Mutational analysis of an antibody Fv designed against a TusA family sulfurtransferase

The target was a sulfurtransferase TusA family protein from an Armatimonadota bacterium, with the sequence: MTEIKADASLDCKGLLCPKPMVEMFKKMRGLIPGQILEVLSDDELAKKNIPDWCTKTGNEYLGFTEENKLLRFFVKKRA

The starting design was an antibody Fv: VH: DVQLQESGPSLVKPSQTLSLTCSVTGDSITNGLWSWIRKFPGNRLEYMGYVTDKGITAYNPSLKSRISITRDTSKNQYYLDLNSVTTEDTATYYCANEDFDYWGQGTLVTVSA VL: DIVLTQSPATLSVTPGNSVSLSCRASQSVDIALHWYQQKSHESPRLLIKFTSMSASGIPSRFSGSGSGTDFTLSINSVETEDFGMYFCQQVFEAPFTFGGGTKLEIK

Predicted complex (target, then binder):
Amino acid sequence: MTEIKADASLDCKGLLCPKPMVEMFKKMRGLIPGQILEVLSDDELAKKNIPDWCTKTGNEYLGFTEENKLLRFFVKKRA
Amino acid sequence: DVQLQESGPSLVKPSQTLSLTCSVTGDSITNGLWSWIRKFPGNRLEYMGYVTDKGITAYNPSLKSRISITRDTSKNQYYLDLNSVTTEDTATYYCANEDFDYWGQGTLVTVSA
Amino acid sequence: DIVLTQSPATLSVTPGNSVSLSCRASQSVDIALHWYQQKSHESPRLLIKFTSMSASGIPSRFSGSGSGTDFTLSINSVETEDFGMYFCQQVFEAPFTFGGGTKLEIK
Repeated sequence: MTEIKADASLDCKGLLCPKPMVEMFKKMRGLIPGQILEVLSDDELAKKNIPDWCTKTGNEYLGFTEENKLLRFFVKKRA
Repeated sequence: DVQLQESGPSLVKPSQTLSLTCSVTGDSITNGLWSWIRKFPGNRLEYMGYVTDKGITAYNPSLKSRISITRDTSKNQYYLDLNSVTTEDTATYYCANEDFDYWGQGTLVTVSA
Repeated sequence: DIVLTQSPATLSVTPGNSVSLSCRASQSVDIALHWYQQKSHESPRLLIKFTSMSASGIPSRFSGSGSGTDFTLSINSVETEDFGMYFCQQVFEAPFTFGGGTKLEIK
């Protein structure tokens, strides 16, 4: 799989629920439909919480990658 | 310490353009999202719109094409233009930062013939 | 647009008693709801952000709860300085609409 290229990045390392979701709401305001946000996390619960957030907000969840306990989530801003 | 201050005319005639300035100190308007809100007589608040650090805008559909929010990063100011005003646009106008924890003091704009 | 309905419109209370203010959204806003106090001749003051997070410098007697469409601001042991208008605002999707307000007044 080719690497997903994000239009913006949000660093949520060290943050616990609900703070990553708060930061995602804020960051998404600065994006236009179709743009992709990368979210960095070191919280295993993000594997559930970020997809759930996408479902609740209508944004498209594209998946995640993990390297050395660093999670990188990719979310596409809804139309 | 972030401070916002609205400035502009207090009286505007119907059909004219209302133009306001928000001056920001203690933060750069190249960071985050910057809003305009107004409060009508009778304590009703209306969110008007925002401009972001990348120049992206979003406007309340109730204002349609009458509203424009712009910025001048060299002056650390952002602006509200509201075209074709009527007496229904009489309100106290506020600017606010992205987190809504800092607001200007508000400026009353009266639209009257 | 997402409509926020606040109730009651006016709430009379004797200082020292506790109250709850309601905000209902026309559709889910998840946790993306703020609460404000506005006194006469002042700008809105952010009390609670994202449903339940206290803003900086806000007394602990203010707390928020809820999710989705139903939200509550609670004020334990109301003090005389608490009288004024209270507004909710959704920050889920633009335009970031406000509720119609609740007036908290001395009984």

Residues are numbered sequentially along each chain, not by an antibody convention. All structures and changes in binding were computed, not measured.

The site on the target comprised Pro18, Lys19, Val22, Phe25, Lys26, Arg29, Gly30, Lys56 and Thr57 in helices, and Ile32 and Arg78 in loops. At the start, light-chain residues covered the target's hydrophobic Val22 and Phe25, both chains met its Arg29, and acidic side chains paired with its Lys26, Lys56 and Arg78. Each trial was made from the best design so far, called the working design, and compared with it.

1. The heavy-chain mutation D99S was predicted to be strongly destabilizing for binding. Asp99, in CDR-H3, had formed a salt bridge with target Lys26, and the serine variant could not be placed reliably on the target. Serine is uncharged, so loss of the ion pair was a plausible cause.

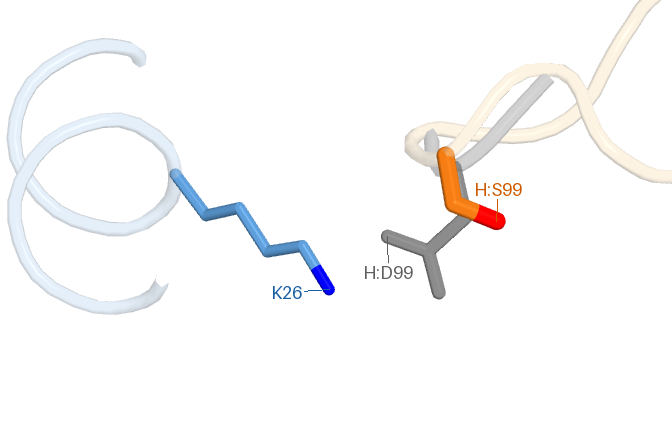
Heavy-chain D99S beside target Lys26, with the old side chain in gray, the new one in orange and target residues in blue. Here and below, any dashes link polar atoms that lie close in one sampled model; a bond that most other predictions lack is treated as absent in the text.

2. Heavy-chain D99Y with light-chain V91L, compared with the working design, was predicted to reduce affinity. Tyrosine removed the charge facing target Lys26, while leucine enlarged a CDR-L3 residue that had grazed target Phe25 and Arg29. The binding geometry was again uncertain. The result was consistent with a need for Asp99, although the two effects could not be separated.

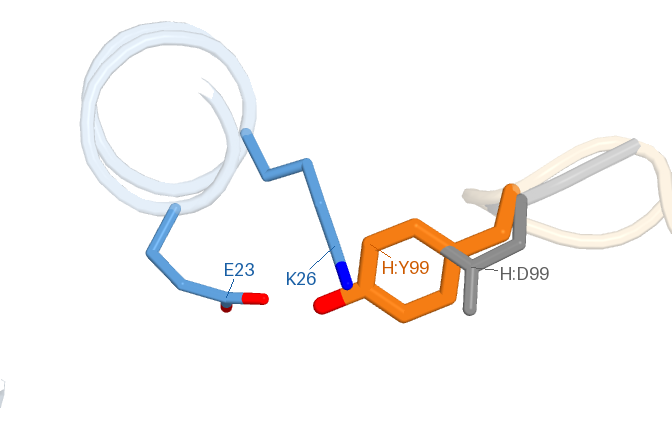
Heavy-chain D99Y, laid onto the earlier design's pose, near target Glu23 and Lys26.

3. With heavy-chain E98D and light-chain P95Y in place, the modelled Fv engaged the target better. Glu98, in CDR-H3, had made a backbone hydrogen bond to target Arg29, whereas the shorter aspartate formed a salt bridge with it. Position 95, in CDR-L3, had no persistent target contact before or after. The ion pair may have helped, but neither mutation was tested alone. Both were carried forward.

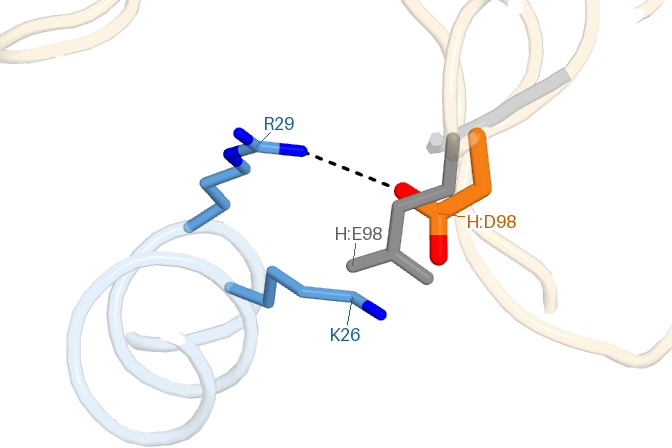
Heavy-chain E98D with target Lys26 and Arg29.

4. Heavy-chain I56S with light-chain E93G was predicted to disfavor complex formation. Ile56, in CDR-H2, had rested against target Ile32, a hydrophobic contact that the small, polar serine did not maintain. In CDR-L3, glycine reduced the salt bridge between Glu93 and target Arg78 to a faint contact. Either loss could have contributed.

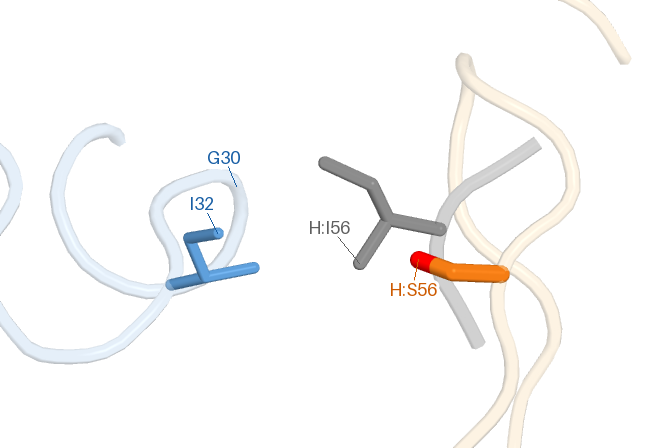
Heavy-chain I56S near target Gly30 and Ile32.

5. Light-chain V91T was predicted to be about neutral for binding and was not retained. Valine had only brushed target Phe25 and Arg29, and threonine brushed Arg29 alone. The two side chains have similar shapes, which probably made the hydroxyl easy to accommodate at so marginal a contact.

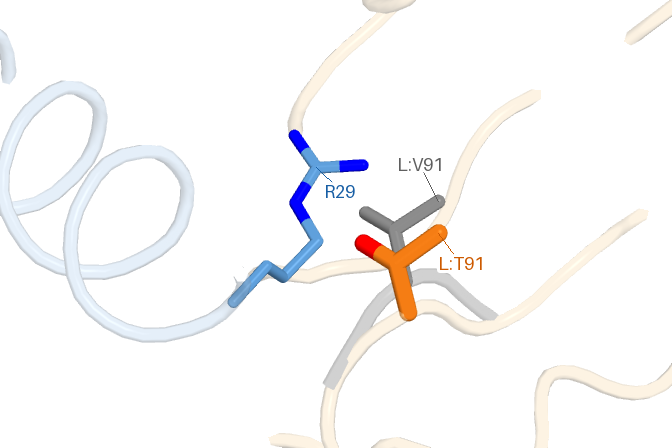
Light-chain V91T beside target Arg29.

6. Light-chain I31L was predicted to lower affinity relative to the working design. Ile31, in CDR-L1, had lightly touched target Pro18, Val22 and Phe25, while leucine reached only Pro18. The neighboring light-chain Asp30 also stopped packing against Phe25. Since the two side chains are isomers, the result suggested that shape mattered here as well as hydrophobicity.

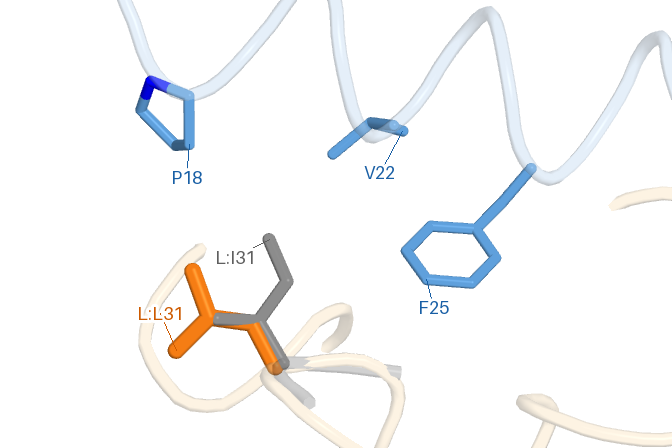
Light-chain I31L with target Pro18, Val22 and Phe25.

7. With light-chain A32M and V91A in place, the target was predicted to be engaged less well. Methionine in CDR-L1 lay against target Phe25 as alanine had, while Ala91 lost valine's slight contacts. Heavy-chain Tyr50 gained packing with target Arg29 and light-chain Ile31 with target Pro18, but light-chain Asp30 and Phe50 both lost their contact with Phe25. The longer methionine may have crowded these neighbors, though its effect was not isolated.

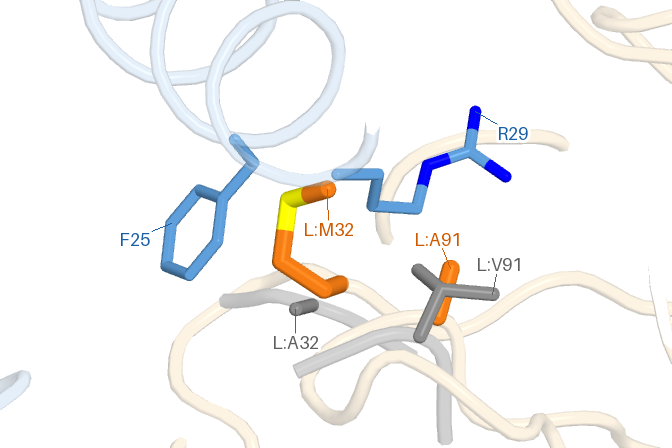
Light-chain A32M and V91A with target Phe25 and Arg29.

8. Light-chain I31R strongly disfavored complex formation in the model. Isoleucine had sat at the edge of target Pro18, Val22 and Phe25, and no dependable arrangement emerged with arginine. A long, positive side chain was probably ill suited to a nonpolar patch flanked by the target's lysines.

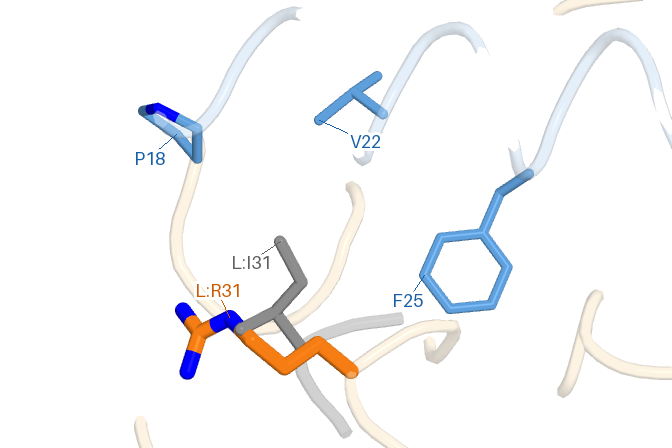
Light-chain I31R near target Pro18, Val22 and Phe25.

9. Heavy-chain L33I was predicted to be stabilizing for binding and joined the working design. Both leucine and isoleucine at this CDR-H1 position lay against target Arg29, whose side chain offers a nonpolar stem as well as a charge. Branching nearer the backbone may have improved the fit, but the contacts themselves did not explain the gain.

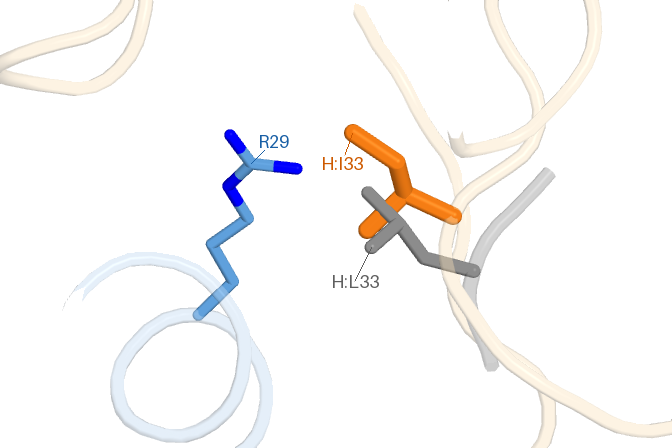
Heavy-chain L33I beside target Arg29.

10. Light-chain F96D, compared with the working design, was predicted to weaken binding. In CDR-L3, packing of the ring against target Arg29 gave way to a salt bridge. Heavy-chain Tyr47 also gained a hydrogen bond to Arg29, heavy-chain Phe100 packed against it, and light-chain Phe50 reached target Lys26. The cost of stripping water from a carboxylate between the two variable domains may have outweighed these additions.

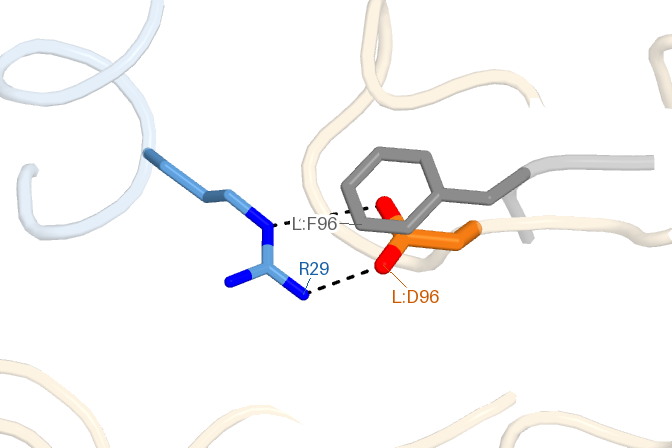
Light-chain F96D beside target Arg29.

11. With light-chain F96A in place, the target was predicted to be engaged about as well as before, and Phe96 was kept. Alanine made only slight contact with target Arg29, but heavy-chain Tyr47 hydrogen-bonded to that arginine and heavy-chain Tyr50 packed against it. Light-chain Phe50 again reached target Lys26. These contacts may have compensated for the ring, suggesting that the penalty in trial 10 arose more from adding aspartate than from removing phenylalanine.

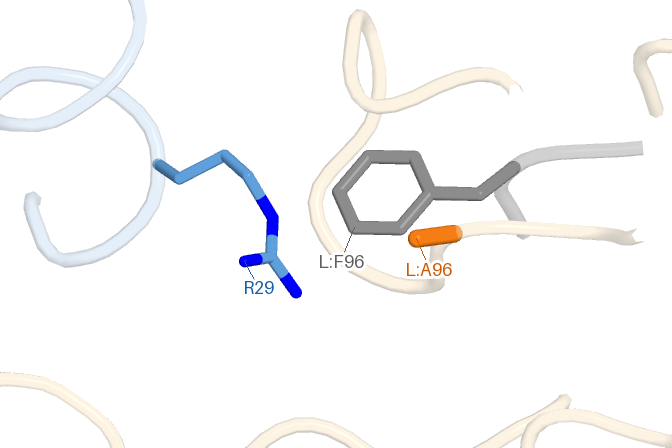
Light-chain F96A beside target Arg29.

12. Light-chain F92Y was predicted to disfavor complex formation markedly. Tyrosine preserved this CDR-L3 residue's packing against target Phe25 and Thr57 and added a hydrogen bond to the backbone of target Lys56. The contacts did not account for the large loss, although the site may have had too little room for the hydroxyl.

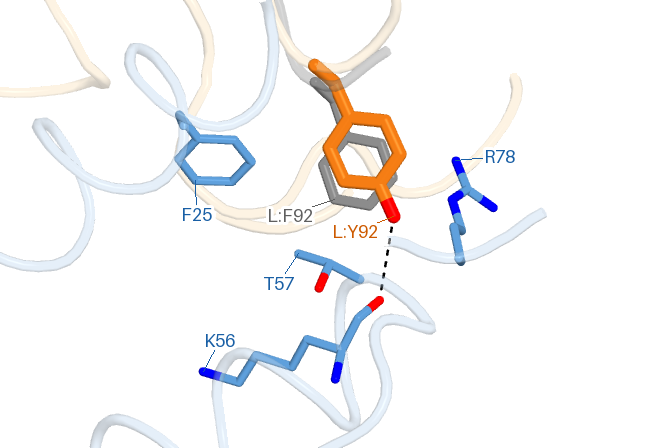
Light-chain F92Y with target Phe25, Lys56, Thr57 and Arg78.

13. Heavy-chain D98E with light-chain F92P was predicted to be destabilizing for binding. By this stage Asp98 only grazed target Lys26 and Arg29, and the restored glutamate formed a salt bridge with Arg29. Pro92 kept the contact with target Phe25 but lost Thr57, and the backbones of light-chain Pro92 and Val91 hydrogen-bonded to Arg29. Light-chain Asp30 and Glu93 gained packing with target Lys56 and Met28, respectively. Losing the aromatic ring may have offset these gains, but neither mutation could be singled out.

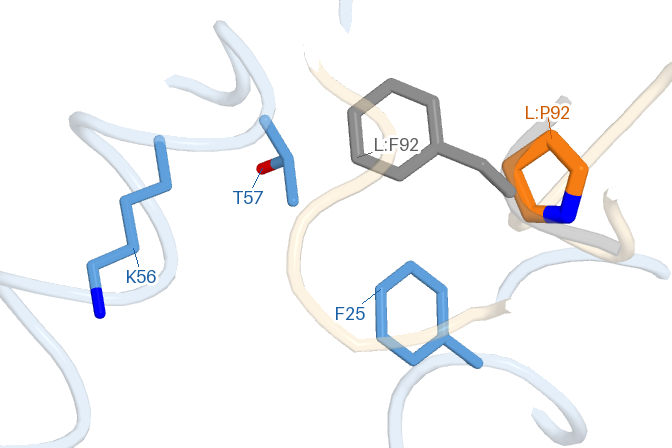
Light-chain F92P with target Phe25, Lys56 and Thr57.

14. Light-chain F50W was predicted to enhance affinity greatly over the working design and was carried forward. Phe50, in CDR-L2, had covered target Val22 and Phe25, and tryptophan extended that coverage to Lys26. Light-chain Ile31 settled against target Pro18, while light-chain Asp30 lost its packing with Phe25. The broader indole ring probably buried more of the helix face, including the nonpolar part of the lysine.

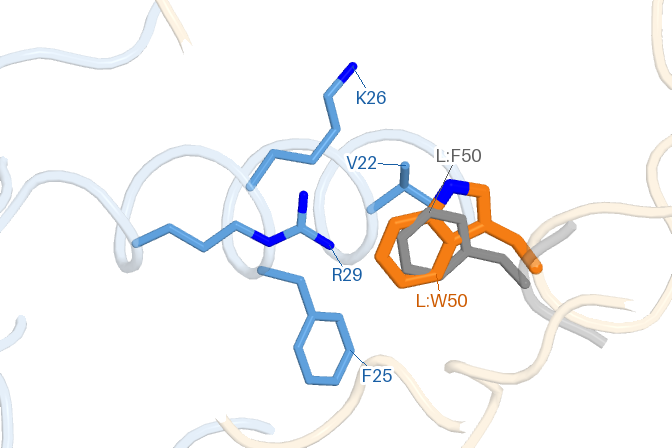
Light-chain F50W with target Val22, Phe25, Lys26 and Arg29.

15. With light-chain D30W and F96W in place, the modelled Fv engaged the target far worse. In CDR-L1, Trp30 exchanged the salt bridge to target Lys56 for packing against target Met21, Val22, Phe25 and Trp53. Trp96 remained against target Arg29, which gained a hydrogen bond from the light-chain Val91 backbone. However, heavy-chain Tyr50 lost its hydrogen bond to the Arg29 backbone, and light-chain Ala32 left Phe25. Together, the bulky rings may have shifted the Fv, besides costing an ion pair.

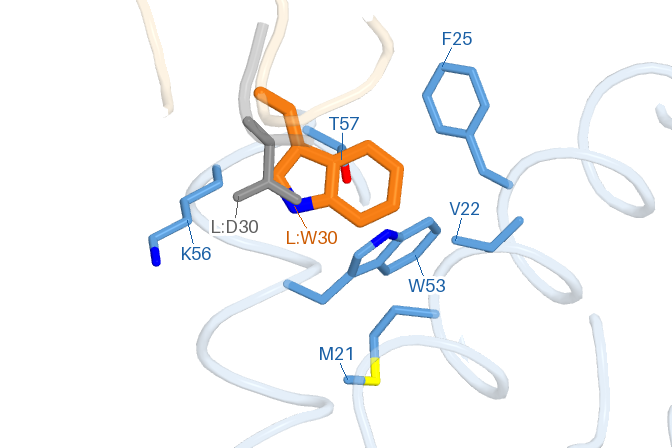
Light-chain D30W with target Met21, Val22, Phe25, Trp53, Lys56 and Thr57.

16. Heavy-chain I56E was predicted to impair complex formation severely. Glutamate kept only a trace of isoleucine's contact with target Ile32. Heavy-chain Asp98 gained a backbone hydrogen bond to target Arg29, but heavy-chain Tyr50 lost its bond to that residue's backbone. In line with trial 4, Ile32 appeared to favor a nonpolar partner.

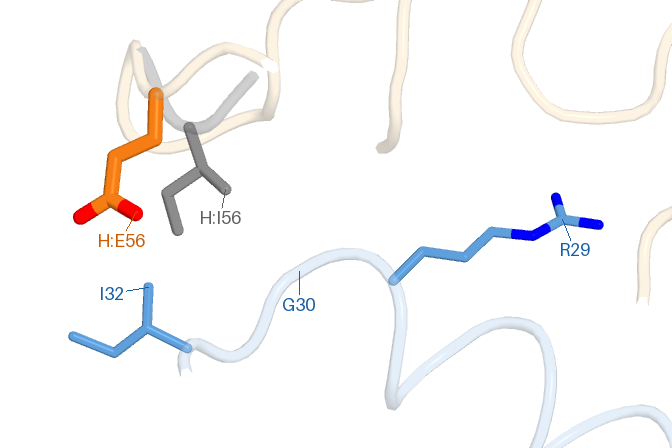
Heavy-chain I56E near target Arg29, Gly30 and Ile32.

17. Light-chain F92W was predicted to be strongly destabilizing for binding. Tryptophan retained target Phe25 and Thr57 and also reached Lys56, but light-chain Ala32 lost Phe25 and heavy-chain Tyr50 lost its hydrogen bond to the target Arg29 backbone. Given the tyrosine result, this position probably could not accommodate a side chain larger than phenylalanine.

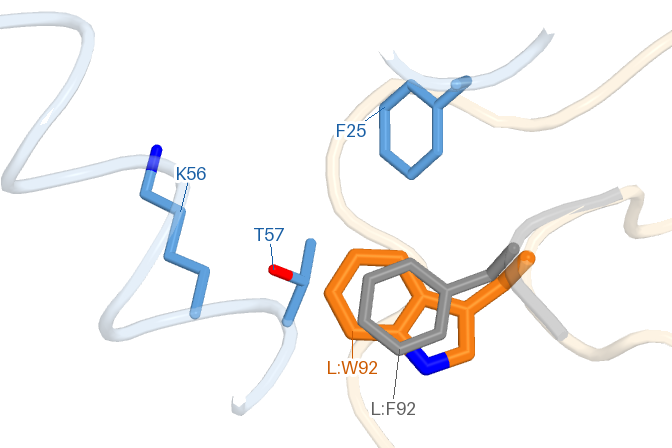
Light-chain F92W with target Phe25, Lys56 and Thr57.

The best design overall was that of trial 14, carrying heavy-chain L33I and E98D and light-chain F50W and P95Y. Its interface was modelled with confidence, and it was predicted to bind far better than the starting Fv. Its sequence was: VH: DVQLQESGPSLVKPSQTLSLTCSVTGDSITNGIWSWIRKFPGNRLEYMGYVTDKGITAYNPSLKSRISITRDTSKNQYYLDLNSVTTEDTATYYCANDDFDYWGQGTLVTVSA VL: DIVLTQSPATLSVTPGNSVSLSCRASQSVDIALHWYQQKSHESPRLLIKWTSMSASGIPSRFSGSGSGTDFTLSINSVETEDFGMYFCQQVFEAYFTFGGGTKLEIK

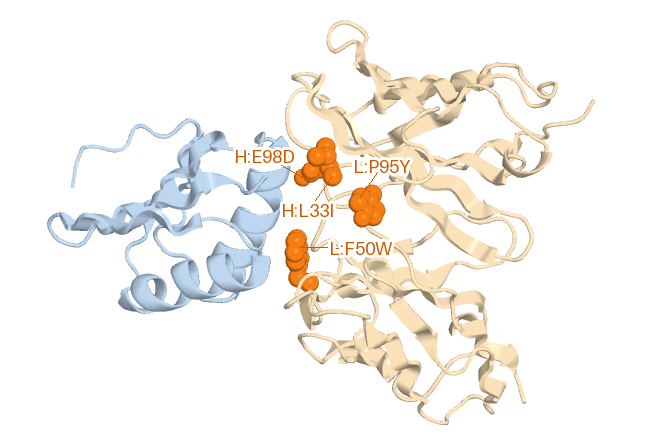
The final complex, with the target in pale blue, the Fv in pale orange and side chains that differ from the start as orange spheres.

Overall, the predictions favored closely fitted nonpolar residues on the target's Pro18, Val22 and Phe25: tryptophan at light-chain 50, phenylalanine at 92, isoleucine at 31 and, less certainly, alanine at 32. On the heavy chain they favored isoleucine at 33 against target Arg29 and at 56 against target Ile32, with Tyr50 bonded to the Arg29 backbone. Acidic residues suited the surrounding positive charges, most clearly heavy-chain Asp99 at target Lys26. Support for light-chain Asp30 at target Lys56, light-chain Glu93 at target Arg78 and heavy-chain Asp98 came only from paired mutations. Light-chain 91 tolerated threonine, and 96 tolerated alanine. The predictions argued against removing the charge at heavy-chain 99, enlarging light-chain 92, or introducing charge at heavy-chain 56 or light-chain 31 or 96, even where a new salt bridge or hydrogen bond resulted.